Scientist: How does a small helical binder grip a sheet where greasy side chains lie among polar and charged ones? That is the problem posed by this site on the epsilon chain of bacterial ATP synthase.

The target sequence is MKKTLYLNVVDTHHEIFHGEITEVTVSGEMGGFTVFLGHAPLLSSLKPGEMHYSTISGEQESLFVSGGIVEVQPNLVTVLADTIIRTEELDAEAAKASMDHAKEKLKTAIVGSKAYEEMQREMEIMKALINLSKTTNRLRIRRY

The starting minibinder is MKEELKELLEEIKEAYEKADFDMRKYLILLAKLYKVIFSMTESEEKKERFIELMRRYVRALYAVQNGADPEEAKKVLKELIELIEEVLEEQ

The two are predicted to dock like this:
Amino acid sequence: MKKTLYLNVVDTHHEIFHGEITEVTVSGEMGGFTVFLGHAPLLSSLKPGEMHYSTISGEQESLFVSGGIVEVQPNLVTVLADTIIRTEELDAEAAKASMDHAKEKLKTAIVGSKAYEEMQREMEIMKALINLSKTTNRLRIRRY
Amino acid sequence: MKEELKELLEEIKEAYEKADFDMRKYLILLAKLYKVIFSMTESEEKKERFIELMRRYVRALYAVQNGADPEEAKKVLKELIELIEEVLEEQ
Repeated sequence: MKKTLYLNVVDTHHEIFHGEITEVTVSGEMGGFTVFLGHAPLLSSLKPGEMHYSTISGEQESLFVSGGIVEVQPNLVTVLADTIIRTEELDAEAAKASMDHAKEKLKTAIVGSKAYEEMQREMEIMKALINLSKTTNRLRIRRY
Repeated sequence: MKEELKELLEEIKEAYEKADFDMRKYLILLAKLYKVIFSMTESEEKKERFIELMRRYVRALYAVQNGADPEEAKKVLKELIELIEEVLEEQ
């Protein structure tokens, strides 16, 4: 009987990963949590933030996830994300510019409107990206 | 969003008609559908149906990797077409 956890990770454009892992950690709407083999079934929306996992061969990967959903079964985890960016590819300056742009547009948006909510969402995403970029600059990323 | 969902519906219909389809490509399609459907409908019933269809598809994909027949995946795609059409009719 196979006793490994399987992970699928996709966003709206690419398949990011599929394979056997030892654990995966995600930023859920109710807080961060880690899944190991045998975890009880769980469904959660994803907040903008870090996702990381370890393959059974020992490779470690760290990703920024802008949002989406994670579905957990005891042997199988599936992440359907909006956007995924590898943490070594994060661009804090671009994110700051995007956040400043959203802030300016919020000045003219009607509270409760679709535009207002989209700009708030964008700001949340960019803030989380910038925060993650700061913590990963301490060279957690493997060089190739 | 309505036009994007119509385009995704056509993509699913084309996939459903193929004799040989790439099940992994449709995980990306599910990610797109999650984003669009959850933004377009306020029906909790339809959201729950999408989640159940997603779970069935992912399990079917996993089963096919272990030698199972892909018929469950095709059945899920048919049911997904029905769900999308219902969401479009709400609009």

Colleague: It has to cover the nonpolar patches while leaving polar groups access to partners or water. The binder's second and third helices face target strands carrying Val10, Ile69 and Leu80, bordered by acidic Glu15, Glu71 and Asp82. All structures and outcomes here come from computer prediction, not from experiment. Each round is compared with the reference, the best design so far.

Scientist: What happens when the binder takes Arg24Leu in helix 2 and Gln65Trp in helix 3?

Colleague: The pair is predicted to weaken binding greatly, and no reliable pose emerges. Arg24 had a salt bridge to target Glu15 and a hydrogen bond to Asn8, while Gln65 hydrogen-bonded to target Tyr6. Both replacements are more hydrophobic, but their effects cannot be separated.

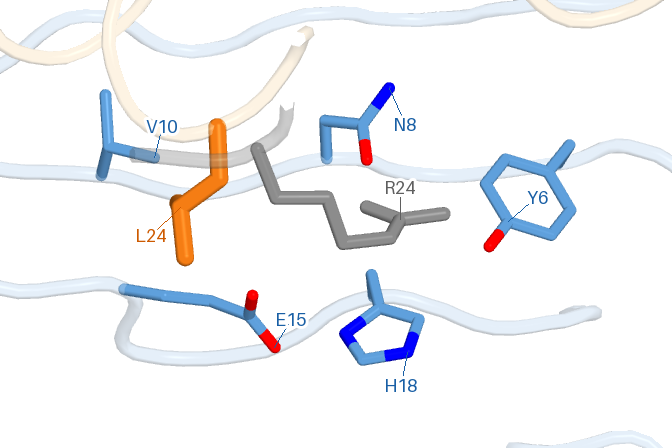
Arg24Leu near target Asn8, Glu15 and His18, with the old side chain gray, the new one orange and target residues blue. Only one of the repeated predictions is pictured each time, with dashes for its possible hydrogen bonds; the text counts only contacts that most of the models share.

Scientist: And Ile28Gln, in helix 2?

Colleague: It comes out far behind in the prediction, with the docking uncertain. Ile28 lies against target Val10 and the loop residues Thr12, His13 and His14. A flexible amide probably substitutes poorly for that compact hydrocarbon.

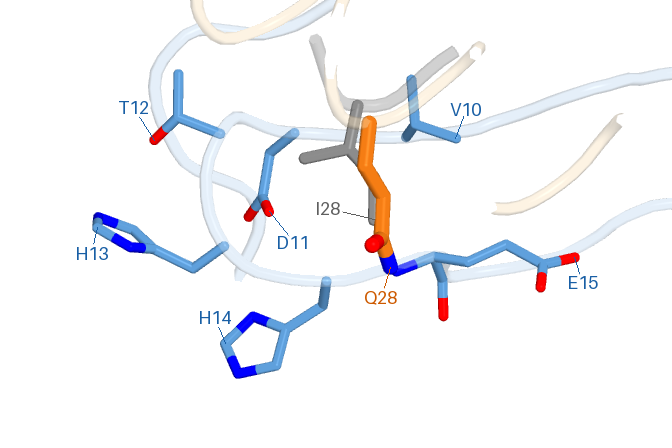
Ile28Gln beside target Val10, Thr12, His13 and His14.

Scientist: What about Arg24Tyr with Ile28Leu?

Colleague: Predicted binding is much weaker, and the binder finds no convincing placement. Tyrosine cannot form the salt bridge to target Glu15, and leucine shifts the branch point of the side chain facing the target loop. Either could matter.

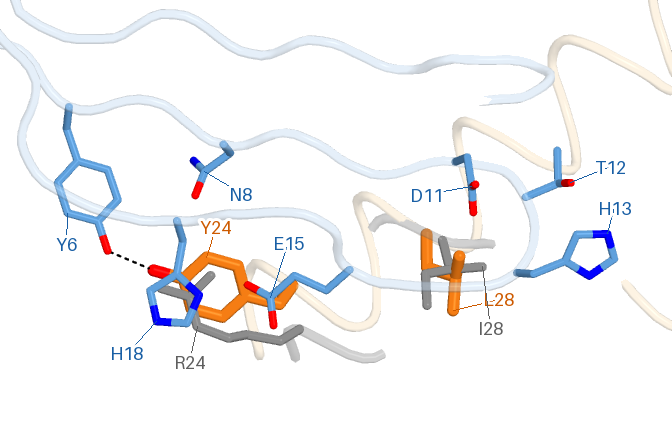
Arg24Tyr and Ile28Leu near target Thr12, His13, Glu15 and His18.

Scientist: How does Ala31Leu fare, further along that helix?

Colleague: It falls far behind in the prediction, without a dependable pose. Ala31 sits against target Thr12 and Leu80, near Asp82. Leucine may fit poorly because it adds branched bulk with nothing to offer the polar groups nearby.

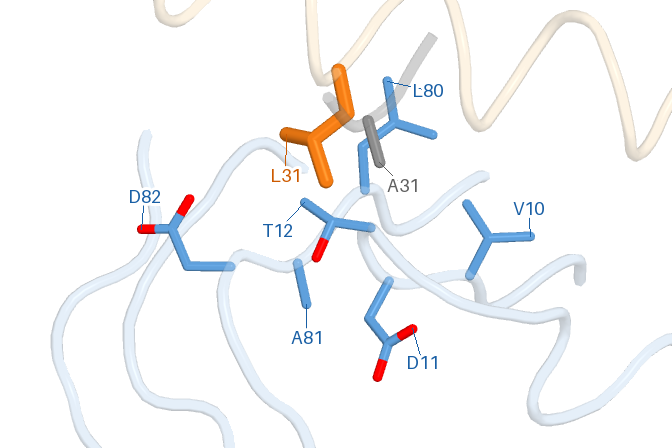
Ala31Leu near target Thr12, Leu80 and Asp82.

Scientist: Suppose we combine Leu27Ile in helix 2 with Arg55Asn in helix 3.

Colleague: That is predicted to weaken binding sharply, leaving the arrangement unresolved. Leu27 rests on target Asn8 and Val10, and Arg55 pairs with target Glu71. One replacement reshapes the packing and the other removes a charge, so the cause is ambiguous.

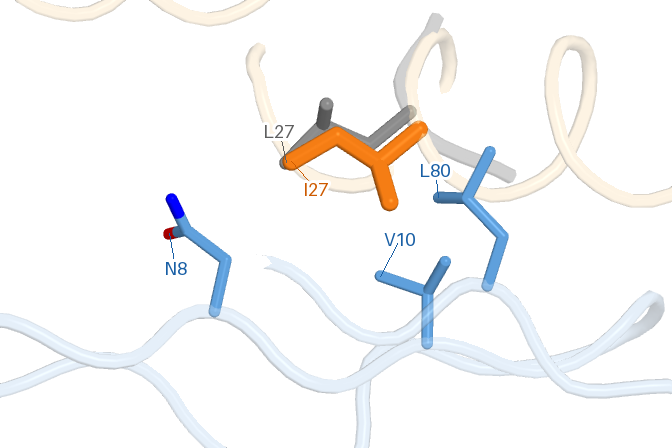
Leu27Ile near target Asn8, Val10 and Leu80, with the variant laid onto the earlier design's pose.

Scientist: What does Ile51Thr do in helix 3?

Colleague: Expected binding drops steeply. Threonine still touches target Leu43, as isoleucine did, but presumably covers it less well. Contacts also shift elsewhere: binder Leu27 gains target Thr78 and Leu80, while binder Ile28 loses Thr12 and Ala31 loses Leu80.

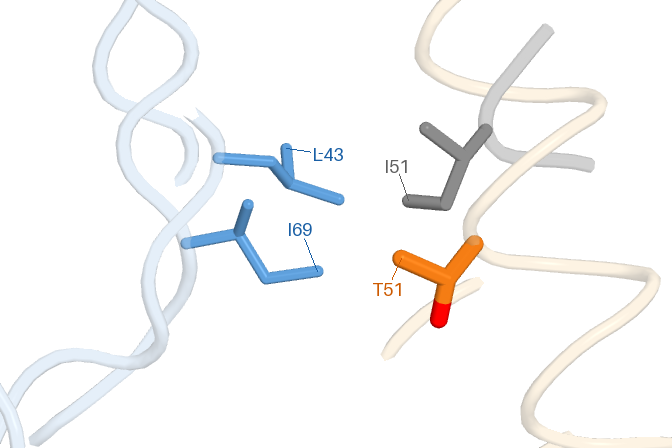
Ile51Thr beside target Leu43 and Ile69.

Scientist: And Ile28Leu together with Ala31Leu?

Colleague: This round comes out far behind in the prediction, with no trustworthy pose. Both original residues touched target Thr12. Ala31Leu was already costly alone, so we learn little about leucine at 28.

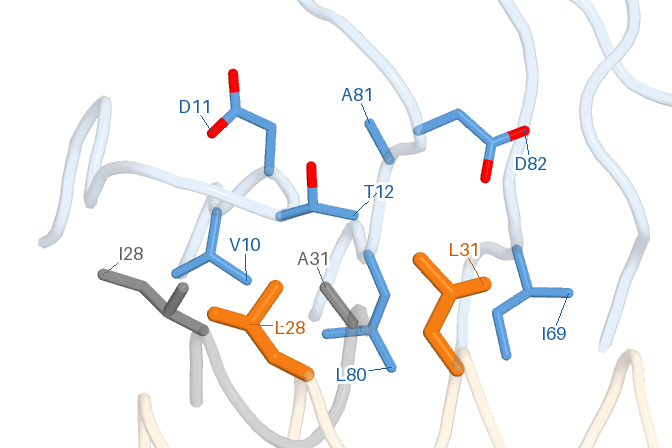
Ile28Leu and Ala31Leu near target Val10, Thr12 and Leu80.

Scientist: How about Ile51Val?

Colleague: It is predicted to weaken binding, though less than threonine. Valine keeps the contact with target Leu43, but the salt bridges from binder Lys35 to Asp82 and binder Arg55 to Glu71 disappear. The two replacements suggest that length and hydrophobicity both matter here.

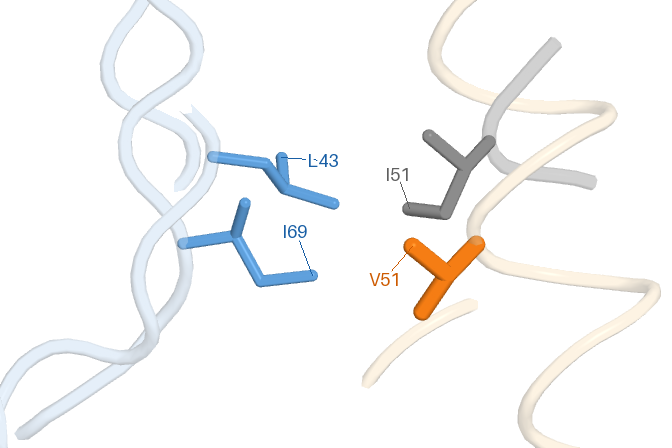
Ile51Val beside target Leu43 and Ile69.

Scientist: What comes of Val58Ile, also in helix 3?

Colleague: It is predicted to strengthen binding and becomes the reference. Valine touched target Leu76 and Thr78, whereas isoleucine touches only Thr78. However, binder Leu27 now reaches Thr78 and Leu80, and binder Met54 reaches Ile69, although Gln65 loses its hydrogen bond to target Tyr6. The extra carbon may seat the helices better on the sheet.

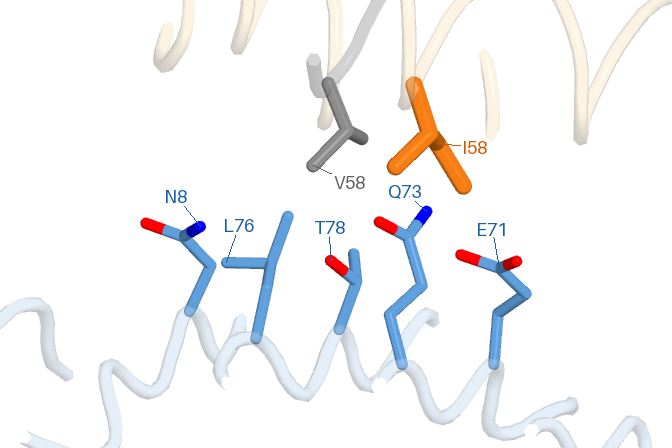
Val58Ile near target Leu76 and Thr78.

Scientist: On that reference, what do Leu27Glu and Ile51Val give?

Colleague: A large loss in the prediction, and no settled pose. Leu27 covered target Asn8, Val10, Thr78 and Leu80, where burying a carboxylate would probably be costly. Ile51Val was unfavorable earlier, so glutamate cannot take all the blame.

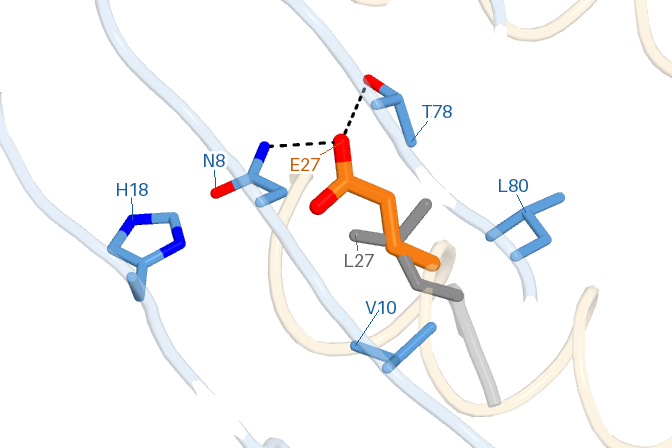
Leu27Glu near target Asn8, Val10, Thr78 and Leu80.

Scientist: What if Ile28Ser accompanies Ala31Tyr?

Colleague: The pair comes out behind in the prediction. Serine hydrogen-bonds to the backbone of target Asp11 and keeps Thr12, but gives up Val10, His13 and His14. Tyrosine spreads to target Gly68, Ile69 and Ala81 and hydrogen-bonds to Asp82, while binder Met54 loses Leu80. A large residue can fit at 31 in this combination, but the new contacts apparently do not repay the lost packing.

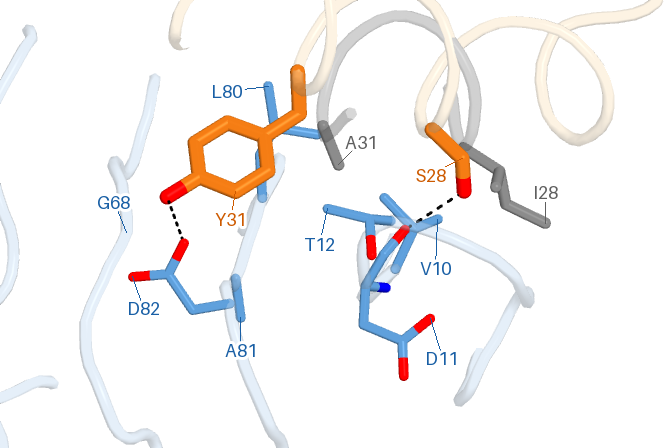
Ile28Ser and Ala31Tyr near target Asp11, Thr12, Leu80 and Asp82.

Scientist: And Lys32Ala in helix 2 with Arg59Asn in helix 3?

Colleague: They are predicted to weaken binding. Lys32 lay against target Thr12 and Arg59 against target Gln73, and the shorter replacements only graze those partners. Lost reach or lost positive charge could be responsible, at either position.

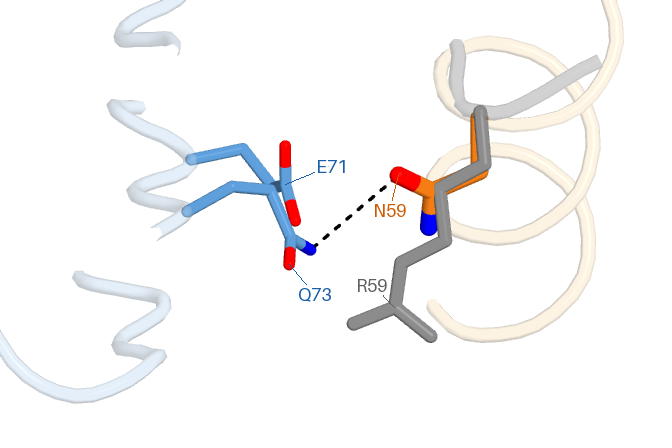
Arg59Asn near target Glu71 and Gln73.

Scientist: What about Arg24Gly and Tyr34Arg, both in helix 2?

Colleague: This design comes out ahead in the prediction and is the new reference. Glycine gives up the salt bridge to target Glu15, which binder Ile28 now touches. Arg34 keeps tyrosine's packing on target Gly68 and Ile69, adding a hydrogen bond to the Gly68 backbone and a salt bridge to Asp82. That makes arginine a plausible source of the gain, though neither replacement is tested alone. Arg24 is evidently dispensable in this setting.

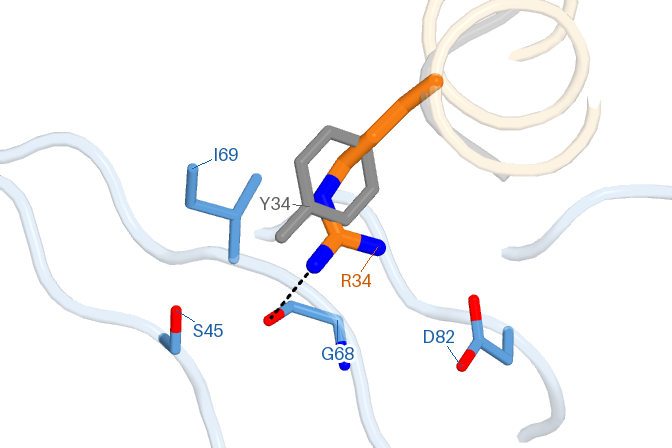
Tyr34Arg beside target Gly68, Ile69 and Asp82.

Scientist: Does Leu77Val in helix 4 change anything?

Colleague: Predicted binding stays about the same, and the reference stands. Neither side chain makes lasting contact with the target.

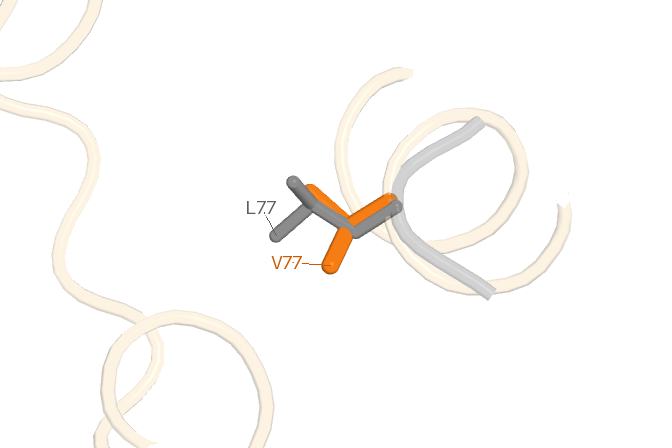
Leu77Val, with no target residue close enough to draw.

Scientist: How do Leu27Ala and Ile58Ala fare?

Colleague: They are predicted to weaken binding severely, and the pose becomes uncertain. Both original residues met target Thr78, and Leu27 also covered Asn8, Val10 and Leu80. Trimming both probably hollows out the middle of the interface.

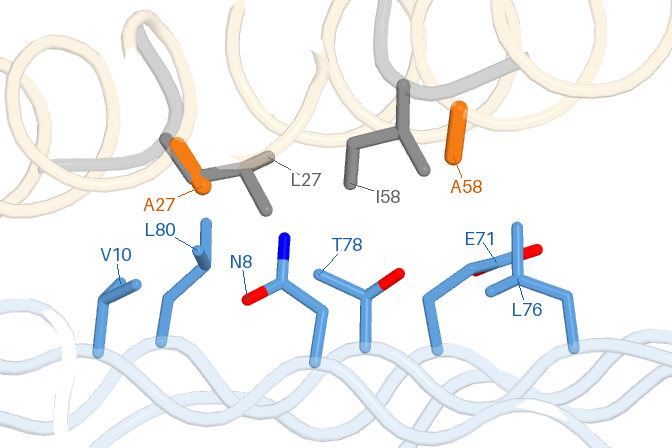
Leu27Ala and Ile58Ala near target Val10, Thr78 and Leu80.

Scientist: And Lys32Arg with Ser39Ala, in helix 2?

Colleague: The prediction is essentially level, so neither is kept. Arginine touches target Thr12 as lysine did. Binder residue 39 hydrogen-bonds to target Lys114 through its backbone, which alanine does too.

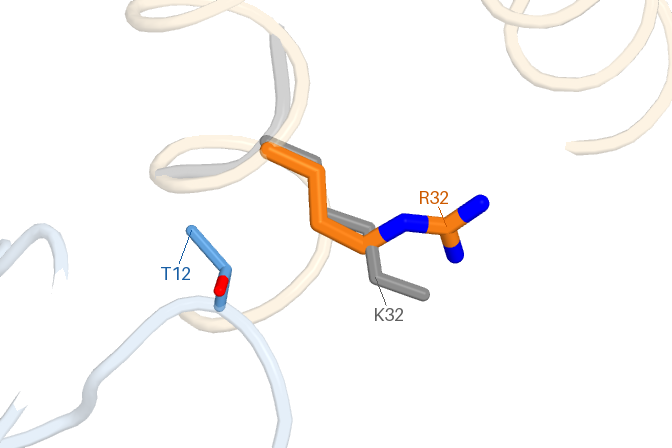
Lys32Arg beside target Thr12.

Scientist: What does Gln65Pro do in helix 3?

Colleague: It comes out behind in the prediction. Gln65 only brushed target Tyr6, proline makes no persistent contact, and binder Met23 loses target Asn8. So little direct contact hardly explains the result, but proline lacks a backbone NH and may disturb the helix.

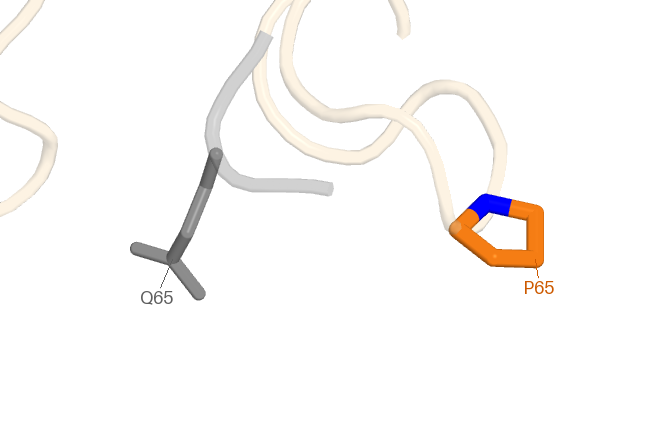
Gln65Pro, with the old binder laid onto the new pose and no target residue close enough to draw.

Scientist: What about Ile58Tyr with Arg59Asn?

Colleague: Binding is predicted to be much weaker. Tyrosine loses isoleucine's contact with target Thr78, and asparagine scarcely reaches target Gln73. Binder Arg55 and Tyr62 also lose target Leu43 and Tyr6, respectively. The ring may unseat helix 3, although Arg59Asn was part of an earlier loss too.

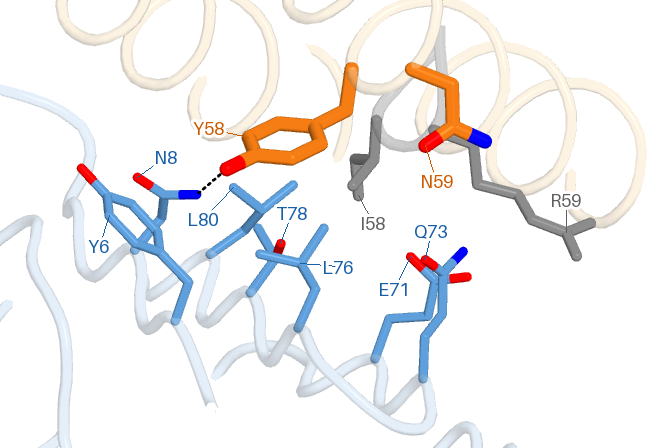
Ile58Tyr and Arg59Asn near target Gln73, Leu76 and Thr78.

Scientist: And Ala31Gln?

Colleague: It roughly ties in the prediction and is not carried forward. Glutamine keeps target Thr12 and Leu80 and hydrogen-bonds to Asp82 and the Ala81 backbone. Binder Lys35 regains its salt bridge, but Arg34 loses packing on target Gly68 and Arg55 on Leu43. These changes may cancel. The contrast with leucine, albeit on a different reference, suggests that a larger residue here needs a polar tip.

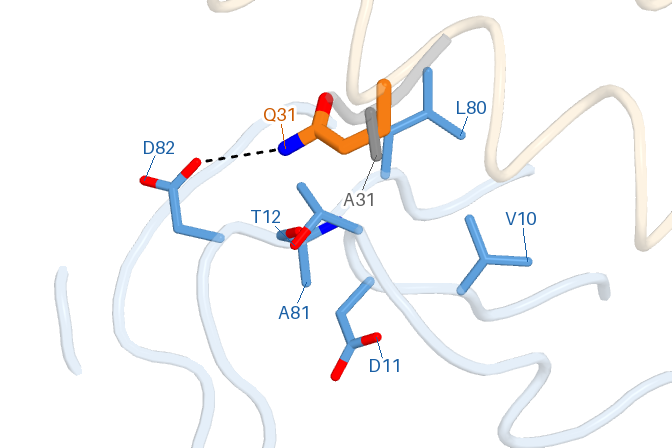
Ala31Gln near target Thr12, Leu80, Ala81 and Asp82.

Scientist: Which design is best overall?

Colleague: The one carrying Val58Ile, Arg24Gly and Tyr34Arg. It comes out far ahead of the start in the prediction, with a confidently modelled interface.

Its sequence is MKEELKELLEEIKEAYEKADFDMGKYLILLAKLRKVIFSMTESEEKKERFIELMRRYIRALYAVQNGADPEEAKKVLKELIELIEEVLEEQ

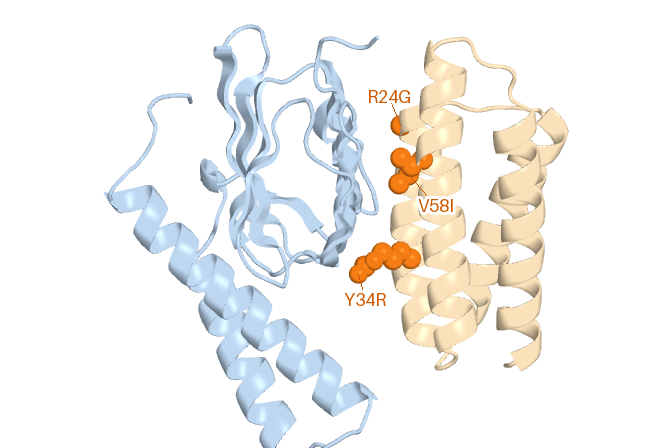
The whole final complex, with the target pale blue, the binder pale orange and side chains that differ from the start as orange spheres.

Scientist: So what does this target want from a binder?

Colleague: The predictions favor well-fitted hydrophobic residues in the middle: binder Leu27 over target Val10 and Leu80, Ile28 against the Thr12 loop, Ile51 toward Leu43, Met54 on Ile69 and Leu80, and Ile58 on Thr78. Alanine suffices at binder position 31, and glutamine is tolerated.

Around the edge they favor long basic side chains, with binder Arg34 at target Asp82, Arg55 at Glu71, Arg59 at Gln73 and lysine or arginine at 32, though that evidence comes from paired replacements. Binder Tyr62 covers target Tyr6 and Leu76.

They disfavor shrinking the central hydrophobic residues or making them polar, and they disfavor leucine at 31 and proline at 65. Extra hydrogen bonds do not appear to help when packing is lost along the way.